Editing a nanobody against signal peptidase I

The target was signal peptidase I from the FCB group of bacteria.

Target sequence: MPGGGAATTLGRYKTIGWIVLIALATRLFVLQTYRMPSASMEDSILVGDYLLAFTLSYGPFIPATNIRLPGFGSPKSGDAVVVRFPHDTEREILKRCMAGPGQTVEIRNKILYLDGKRTVDPKKSKYIDPRVLPKESPDGVRDNYGPVTIPPGHYFVIGDNRDNSDDSRFWGFVQEHDIVAKPSLVYFSWEPDPESPVYEGPGSMPAILAYNVAHFFQLVRWDRIGTVIE

Starting nanobody, numbered sequentially along the chain: QVQLQESGGGLVQPGGSLRLSCAASGSISSYSQVGWYRQAPGKQREPVAISRPYLPELYAEPVKGRFTISRDNAQNKVYLQMNSLKPEDTAVYYCWLRNALSRETSWGQGTQVTVSS

Folding the sequences together gives this model.
């Protein structure tokens, strides 16, 4: 029955083709992945967390263009956000949006005020430096900022690890166009291990692989998988 | 890494004016801090003027009202207008840039400003 076998095989190739197309469309228009490389969002999001972030929340871009399709809305106070900086390296960073257009942002001795009202810090945010930096120093904006009214179409983003984050306090507001996704879920997490073999060229790869295979269950942070990002 | 080159220094009489210019080898992001430091002979390098995104310019107390920092991101230049110069302003002036995302700082080689009668 050669014709039946050929038709069944073609049907499987069509099914595989549709799966690939749907996966590609999802990656282009619905969500992206993001690996957390820094401690700036601790303890909400840890170094080595791998995140699903929804581009559909704010609207995906048509590939290779600056044309933005509609999303479900604009960034809101309290949203974790993925920000893309197109000028330098197309670097993506992850911070928490705490204020939007028309609001007046002020930080007094590490306490964030919006329109004169003290804000509630994110649940797992932290302050790791007991010092309050001098207001007159270039880095004093870490602990004392503003008051400044946020321009139209701009947002104030700040790390949950308040004393270890390079954010809007230092480089100003983020345009809505540059806020590309809303992270929602940790789907994988890998603990950084200082005892891991250091890459020193292709000859070191077998040792790195052997170490990672041997320590896979110890390095995976199983309790992080499925964490919802608030 | 952005490289910075100062120009516009020189010898000037007290009460005179100079305009320092700093050219960057690459794009100056609107997110970056830029500014000027100075170092007088036998003294530590000190900030003179800092331009910060969305905040008022920060000036050292001795230069407030006399010096004005400005930036031209389109031409990748930073300027320092120095008016009513005093002999105390004699120093090597350094252009300074802190990259927002990398937190790397870049310094120019410096330009000598001498205020002498």
């Amino acid at each position: 029955m050669p014709g039946g076998g050929a038709a069944t095989t073609l049907g499987r190739y069509k099914t595989i083709g549709w799966i690939v197309l749907i996966a590609l469309a999802t990656r282009l228009f619905v969500l992206q992945t993001y690996r957390m490389p820094s401690a700036s969002m601790e303890d909400s999001i840890l170094v080595g967390d791998y995140l699903l972030a929804f581009t559909l929340s704010y609207g995906p871009f048509i590939p290779a263009t600056n044309i933005r399709l509609p999303g479900f809305g604009s960034p809101k106070s309290g949203d974790a956000v993925v920000v893309r900086f197109p000028h330098d390296t197309e670097r993506e960073i992850l911070k928490r949006c705490m204020a939007g257009p028309g609001q007046t942002v002020e930080i007094r001795n590490k306490i964030l005020y919006l329109d004169g009202k003290r804000t509630v810090d994110p649940k797992k945010s932290k302050y790791i430096d007991p010092r309050v930096l001098p207001k007159e120093s270039p880095d004093g904006v870490r602990d004392n900022y503003g008051p400044v009214t946020i321009p139209p179409g701009h947002y104030f983003v700040i790390g949950d690890n308040r004393d270890n984050s390079d954010d809007s306090r230092f480089w100003g507001f983020v345009q809505e166009h540059d806020i590309v996704a809303k992270p929602s879920l940790v789907y994988f997490s890998w603990e950084p291990d200082p005892e891991s073999p250091v890459y020193e060229g292709p000859g070191s790869m077998p040792a790195i692989l052997a170490y990672n295979v041997a320590h896979f269950f110890q390095l995976v942070r199983w309790d992080r998988i499925g964490t919802v990002i608030e | 890494q952005v490289q910075l080159q100062e120009s516009g220094g020189g010898l000037v009489q007290p009460g005179g004016s100079l305009r320092l210019s700093c050219a960057a080898s690459g794009s100056i992001s609107s997110y970056s801090q830029v500014g000027w430091y100075r170092q007088a002979p036998g003294k530590q390098r000190e900030p003179v003027a800092i331009s910060r995104p969305y905040l008022p310019e920060l000036y050292a107390e001795p230069v407030k009202g006399r010096f004005t920092i400005s930036r031209d991101n389109a031409q990748n230049k930073v300027y320092l207008q120095m008016n009513s110069l005093k002999p105390e302003d004699t120093a090597v002036y350094y252009c300074w840039l802190r990259n927002a995302l990398s937190r790397e700082t870049s310094w120019g080689q410096g330009t000598q400003v001498t205020v002498s009668s």

All structures, and all judgments of whether an edit strengthened, weakened or preserved binding, were computed rather than measured.

The first variant carried L55T, which in the model appeared to leave the binder far worse at binding the target. Leu55, in the binder's CDR2 loop, had rested against the target's Tyr145. With threonine there, the nanobody could not be placed reliably on the target. Threonine is shorter and more polar, so it probably made a poor substitute against the aromatic ring. The starting design remained the current lead.

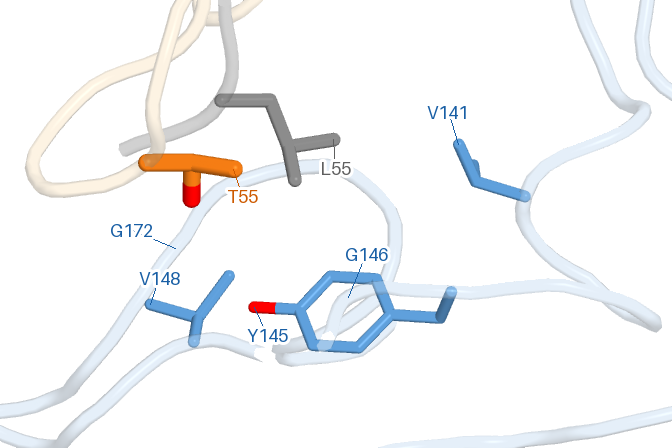
L55T is shown near the target's Tyr145 and Val148, with the old side chain gray, the new one orange and target residues blue. Here and below, any dashes link polar atoms that lie close in one sampled model; the description keeps to bonds found in a majority of the models.

With R103L engineered into CDR3, the target was predicted to find the binder a looser partner. The binder's Arg103 had lain against the target's Asp166 and formed a salt bridge with it. Leucine has no charge to offer a carboxylate, which may explain the loss, although the variant's position on the target was uncertain. The edit was dropped.

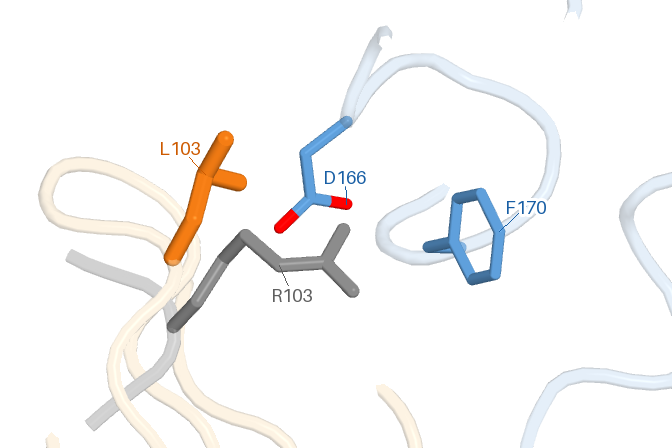
R103L is shown with the target's Asp166 and Phe170.

In terms of predicted binding, L101A was neither a clear gain nor a clear loss relative to the current lead. Leu101 in CDR3 had touched the target's Phe85 and Arg91, with a hydrogen bond from its own backbone to Arg91. Alanine lost the packing but kept that bond, which needs no particular side chain. Meanwhile the binder's Tyr31, Leu55 and Trp96 gained contacts with the target's Pro86, Val148 and Pro138, respectively, perhaps offsetting the loss. The current lead kept its leucine.

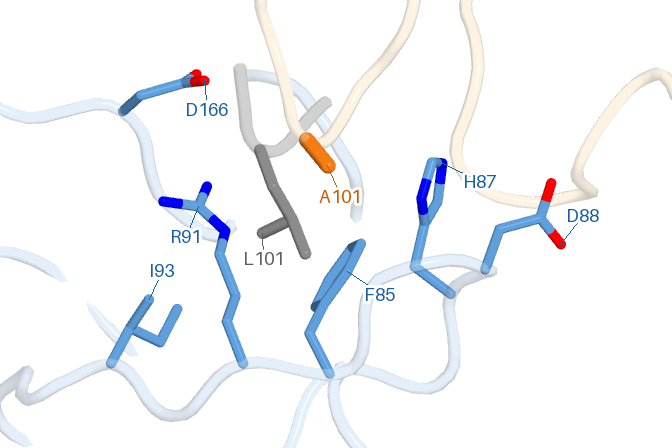
L101A is shown among the target's Phe85, Arg91, Ile93 and Asp166.

For the P53R variant, the computed verdict was a severely impaired binder. Pro53 in CDR2 had sat against the target's Trp171, and the arginine variant yielded no trustworthy arrangement of the complex. Proline's compact ring suits the flat face of tryptophan and also restrains the loop. A long, flexible, charged side chain plausibly sacrificed both advantages, and proline was retained.

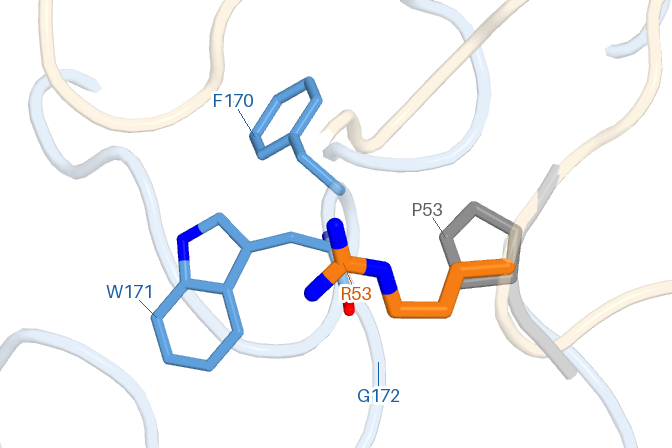
P53R is shown near the target's Phe170, Trp171 and Gly172, with the variant laid onto the earlier design's pose.

Swapped into the current lead, Y54R sharply impaired modelled binding. The binder's Tyr54 had nestled against the target's Pro151, Gly172 and Phe173, a largely nonpolar patch well suited to an aromatic ring. No dependable binding position emerged with arginine, suggesting that bulk alone could not replace the ring. This edit was also discarded.

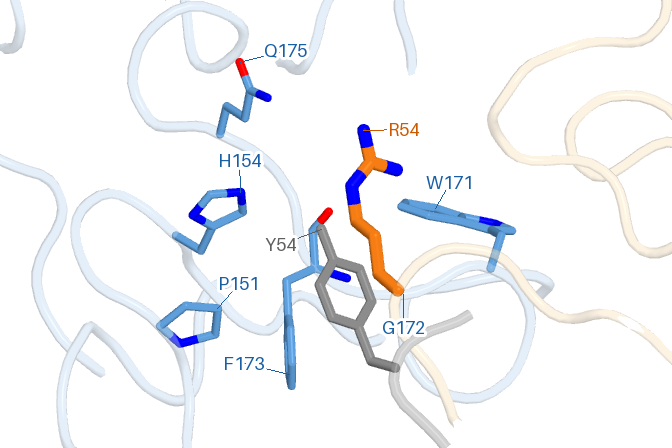
Y54R is shown beside the target's Pro151, His154, Gly172 and Phe173.

In the R103Y variant, predicted target binding was diminished. Tyrosine can donate a hydrogen bond, but it could not reproduce the salt bridge between the binder's Arg103 and the target's Asp166, and the geometry of the complex was left in doubt. Since leucine had also fallen short, positive charge seemed the likeliest asset at this position. Arginine stayed.

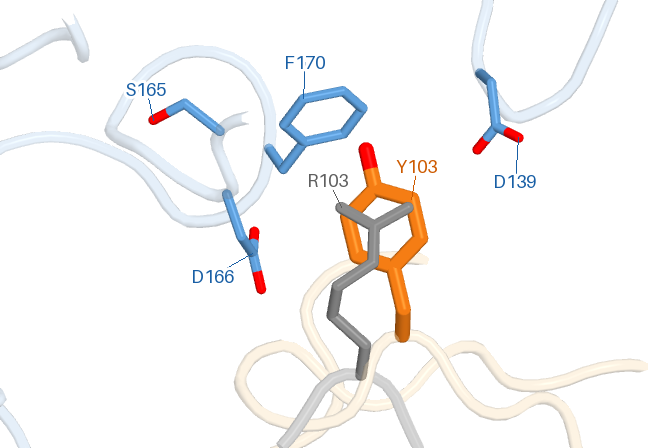
R103Y is shown with the target's Asp139, Ser165, Asp166 and Phe170.

In the model, R98G appeared to leave the binder worse at binding the target. Arg98 in CDR3 had formed a salt bridge with the target's Asp139. Glycine removed the side chain altogether and may also have loosened the loop, but the variant's placement was too uncertain to reveal its contacts. The starting design was still the current lead.

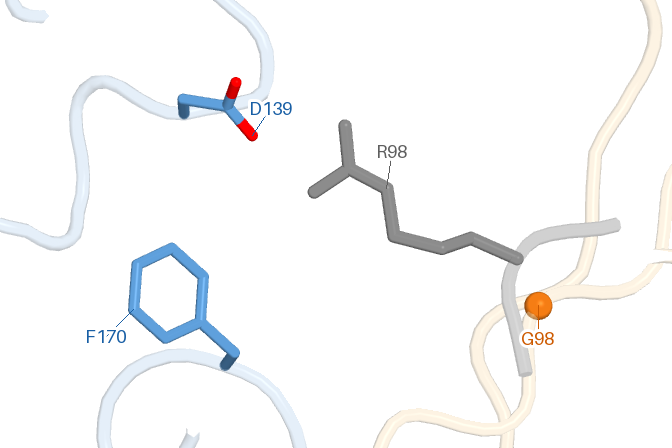
R98G is shown near the target's Asp139 and Phe170.

Once A100P was built into the binder, the target was expected to find it a tighter partner. Ala100 in CDR3 had touched the target's Trp171, and proline kept that contact while also reaching Phe85. Next door, the binder's Leu101 gained contact with the target's Ile93 and switched its backbone hydrogen bond from Arg91 to Asp166. The binder's Ile50 also met the target's Pro138. Proline probably helped by supplying more nonpolar surface to the aromatic rings and holding the loop in a suitable shape. This variant became the current lead, and A100P was carried forward.

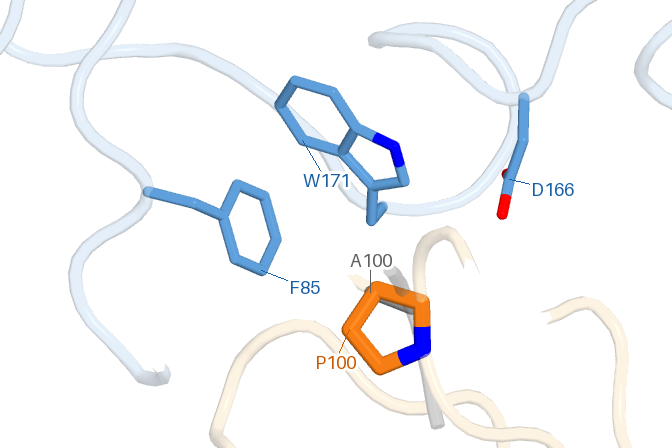
A100P is shown with the target's Phe85, Asp166 and Trp171.

For predicted binding, R98I was a step backward from the current lead. The salt bridge from the binder's Arg98 to the target's Asp139 disappeared, and isoleucine found no lasting contact of its own. The binder's Arg103 took up a salt bridge with Asp139, but its Gln33 lost a hydrogen bond to the backbone of the target's Phe170. Together with the glycine result, this suggested that position 98 needed arginine's charge and reach, which a neighbour could not fully replace. The edit was not kept.

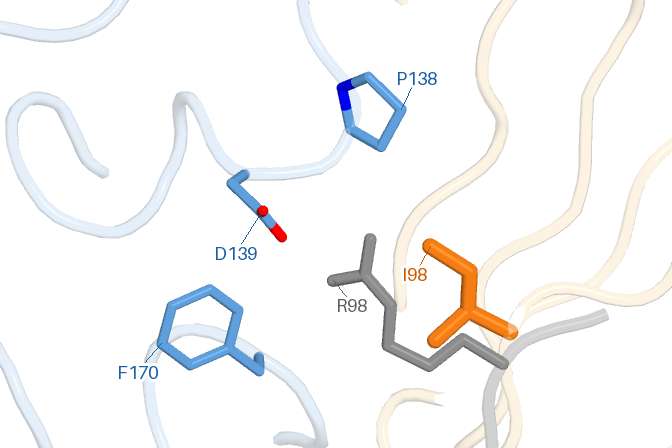
R98I is shown beside the target's Pro138, Asp139 and Phe170.

The computed verdict on the P53D variant was a greatly weakened binder. As with arginine, removing the binder's Pro53 from its place against the target's Trp171 left no convincing model of the complex. Side chains of opposite charge and different length had now both fared badly, pointing to the loss of proline's shape and nonpolar surface as the likely common cause. The current lead was unchanged.

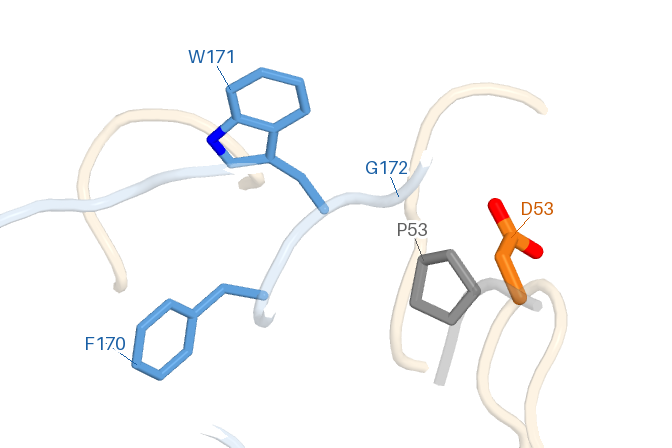
P53D is shown with the target's Phe170, Trp171 and Gly172.

Introduced into the current lead, N99D was predicted to impair binding severely. Asn99 in CDR3 had only grazed the target's Asp166, and aspartate did the same, so direct contact did not explain the result. Elsewhere, the binder's Leu101 lost its contact with the target's Ile93 and its backbone hydrogen bond to Asp166, while the binder's Ile50 parted from the target's Pro138. One possibility was that a negative charge near an acidic part of the target disturbed the loop. Asparagine was retained.

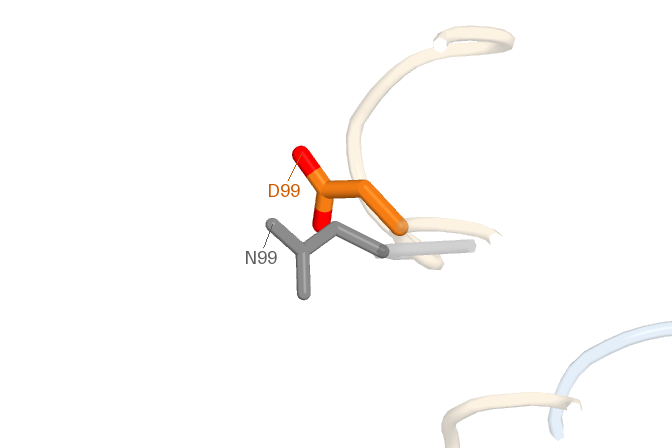
N99D is shown with no target residue close enough to be drawn.

In the P100V variant, modelled target binding was greatly diminished. The binder's Pro100 had fitted against the target's Phe85 and Trp171, whereas valine left the nanobody without a well-defined position. Alanine had been tolerated here, so neither nonpolar character nor the loss of proline seemed a sufficient explanation. Valine's branching close to the backbone may have suited neither the space nor the turn of the loop. Proline stayed in the current lead.

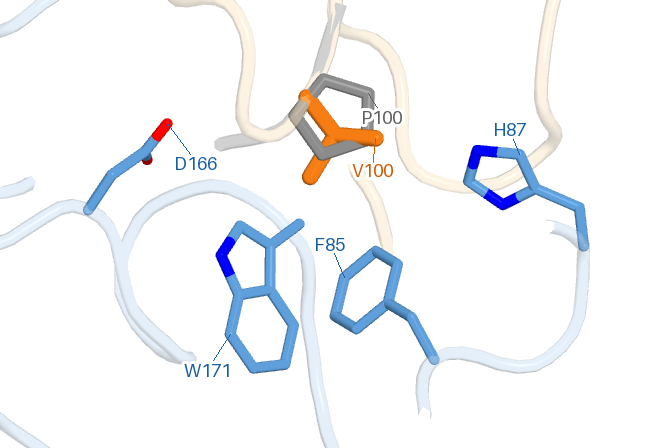
P100V is shown among the target's Phe85, His87, Asp166 and Trp171.

According to the model, Y31I left the binder worse at binding the target. Tyr31 in CDR1 had spanned the target's Phe85, Pro86 and Trp171, while isoleucine touched His87 and Trp171. The binder's Ser29, Ile50 and Pro100 also lost their respective contacts with the target's His87, Pro138 and Phe85. In exchange, the binder's Pro47 met the target's Glu136, its Leu58 met Lys135, and its Arg98 formed a salt bridge with Asp166. These gains apparently could not make up for the broad aromatic ring, and the edit was set aside.

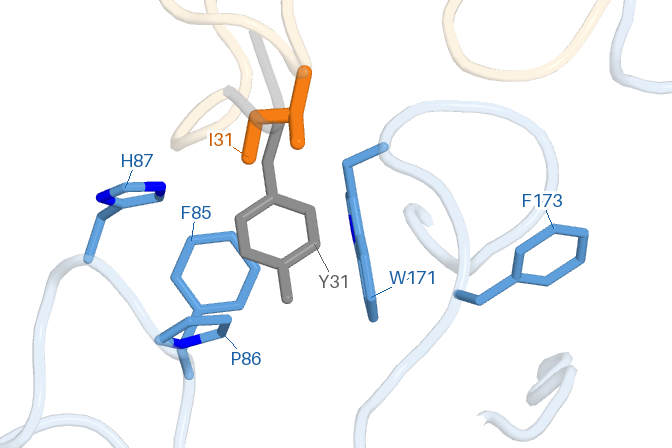
Y31I is shown near the target's Phe85, Pro86, His87 and Trp171.

With L58S engineered into CDR2, the target was predicted to find the binder a tighter partner. The binder's Leu58 had leaned on the target's Glu136, whereas serine made no persistent contact. Instead, the binder's framework residue Tyr37 gained a hydrogen bond to the backbone of Glu136, and its Pro47 and Ile50 settled against the same residue. The binder's Ser29, Ile50 and Arg103 gave up packing against the target's His87, Pro138 and Asp166, respectively. A smaller, polar side chain may have let this charged target loop approach the framework more closely. The edit was kept.

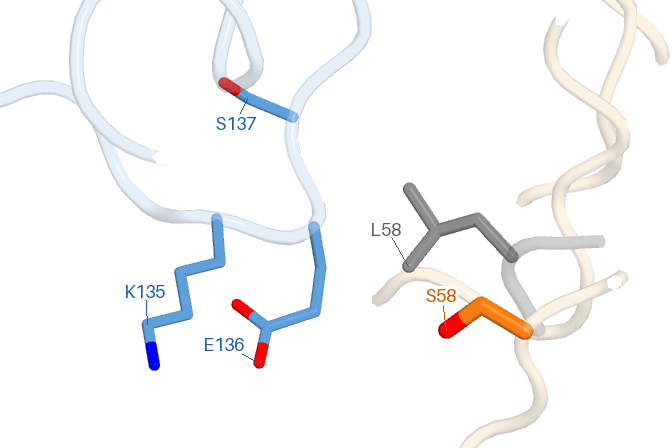
L58S is shown with the target's Lys135, Glu136 and Ser137.

The best design overall combined A100P and L58S. It was predicted to bind far better than the starting nanobody, and its interface was modelled with confidence.

Final sequence: QVQLQESGGGLVQPGGSLRLSCAASGSISSYSQVGWYRQAPGKQREPVAISRPYLPESYAEPVKGRFTISRDNAQNKVYLQMNSLKPEDTAVYYCWLRNPLSRETSWGQGTQVTVSS

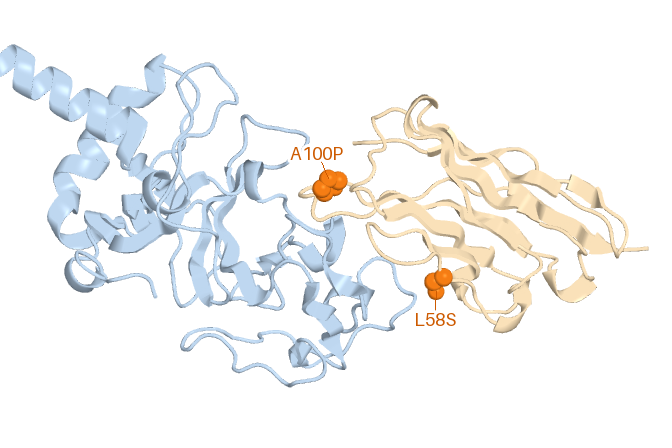
The whole final complex is shown with the target pale blue, the binder pale orange and the side chains changed by A100P and L58S as orange spheres.

Taken together, the predictions favored rings against the target's nonpolar surface around Phe85 and Trp171. The binder's Tyr31, Pro53 and Pro100 gathered around Trp171, its Tyr54 covered the patch at Pro151 and Phe173, and its Leu55 supplied a hydrophobic side chain for Tyr145 and Val148. The binder's Leu101 also packed broadly in the best design, although alanine had served about as well in the starting one.

Near the target's Asp139 and Asp166, the predictions favored arginine at binder positions 98 and 103. In the best design, Arg98 paired with those aspartates while Arg103 hydrogen-bonded to the target's Asn164. Along the target loop from Lys135 to Pro138, they favored a small serine at binder position 58, with the binder's Tyr37 and Arg52 hydrogen-bonding to the loop's backbone. The binder edits to avoid were those that put charge at 53 or 54, threonine at 55, isoleucine at 31 or valine at 100, that removed either interface arginine in CDR3, or that placed an acidic side chain at 99.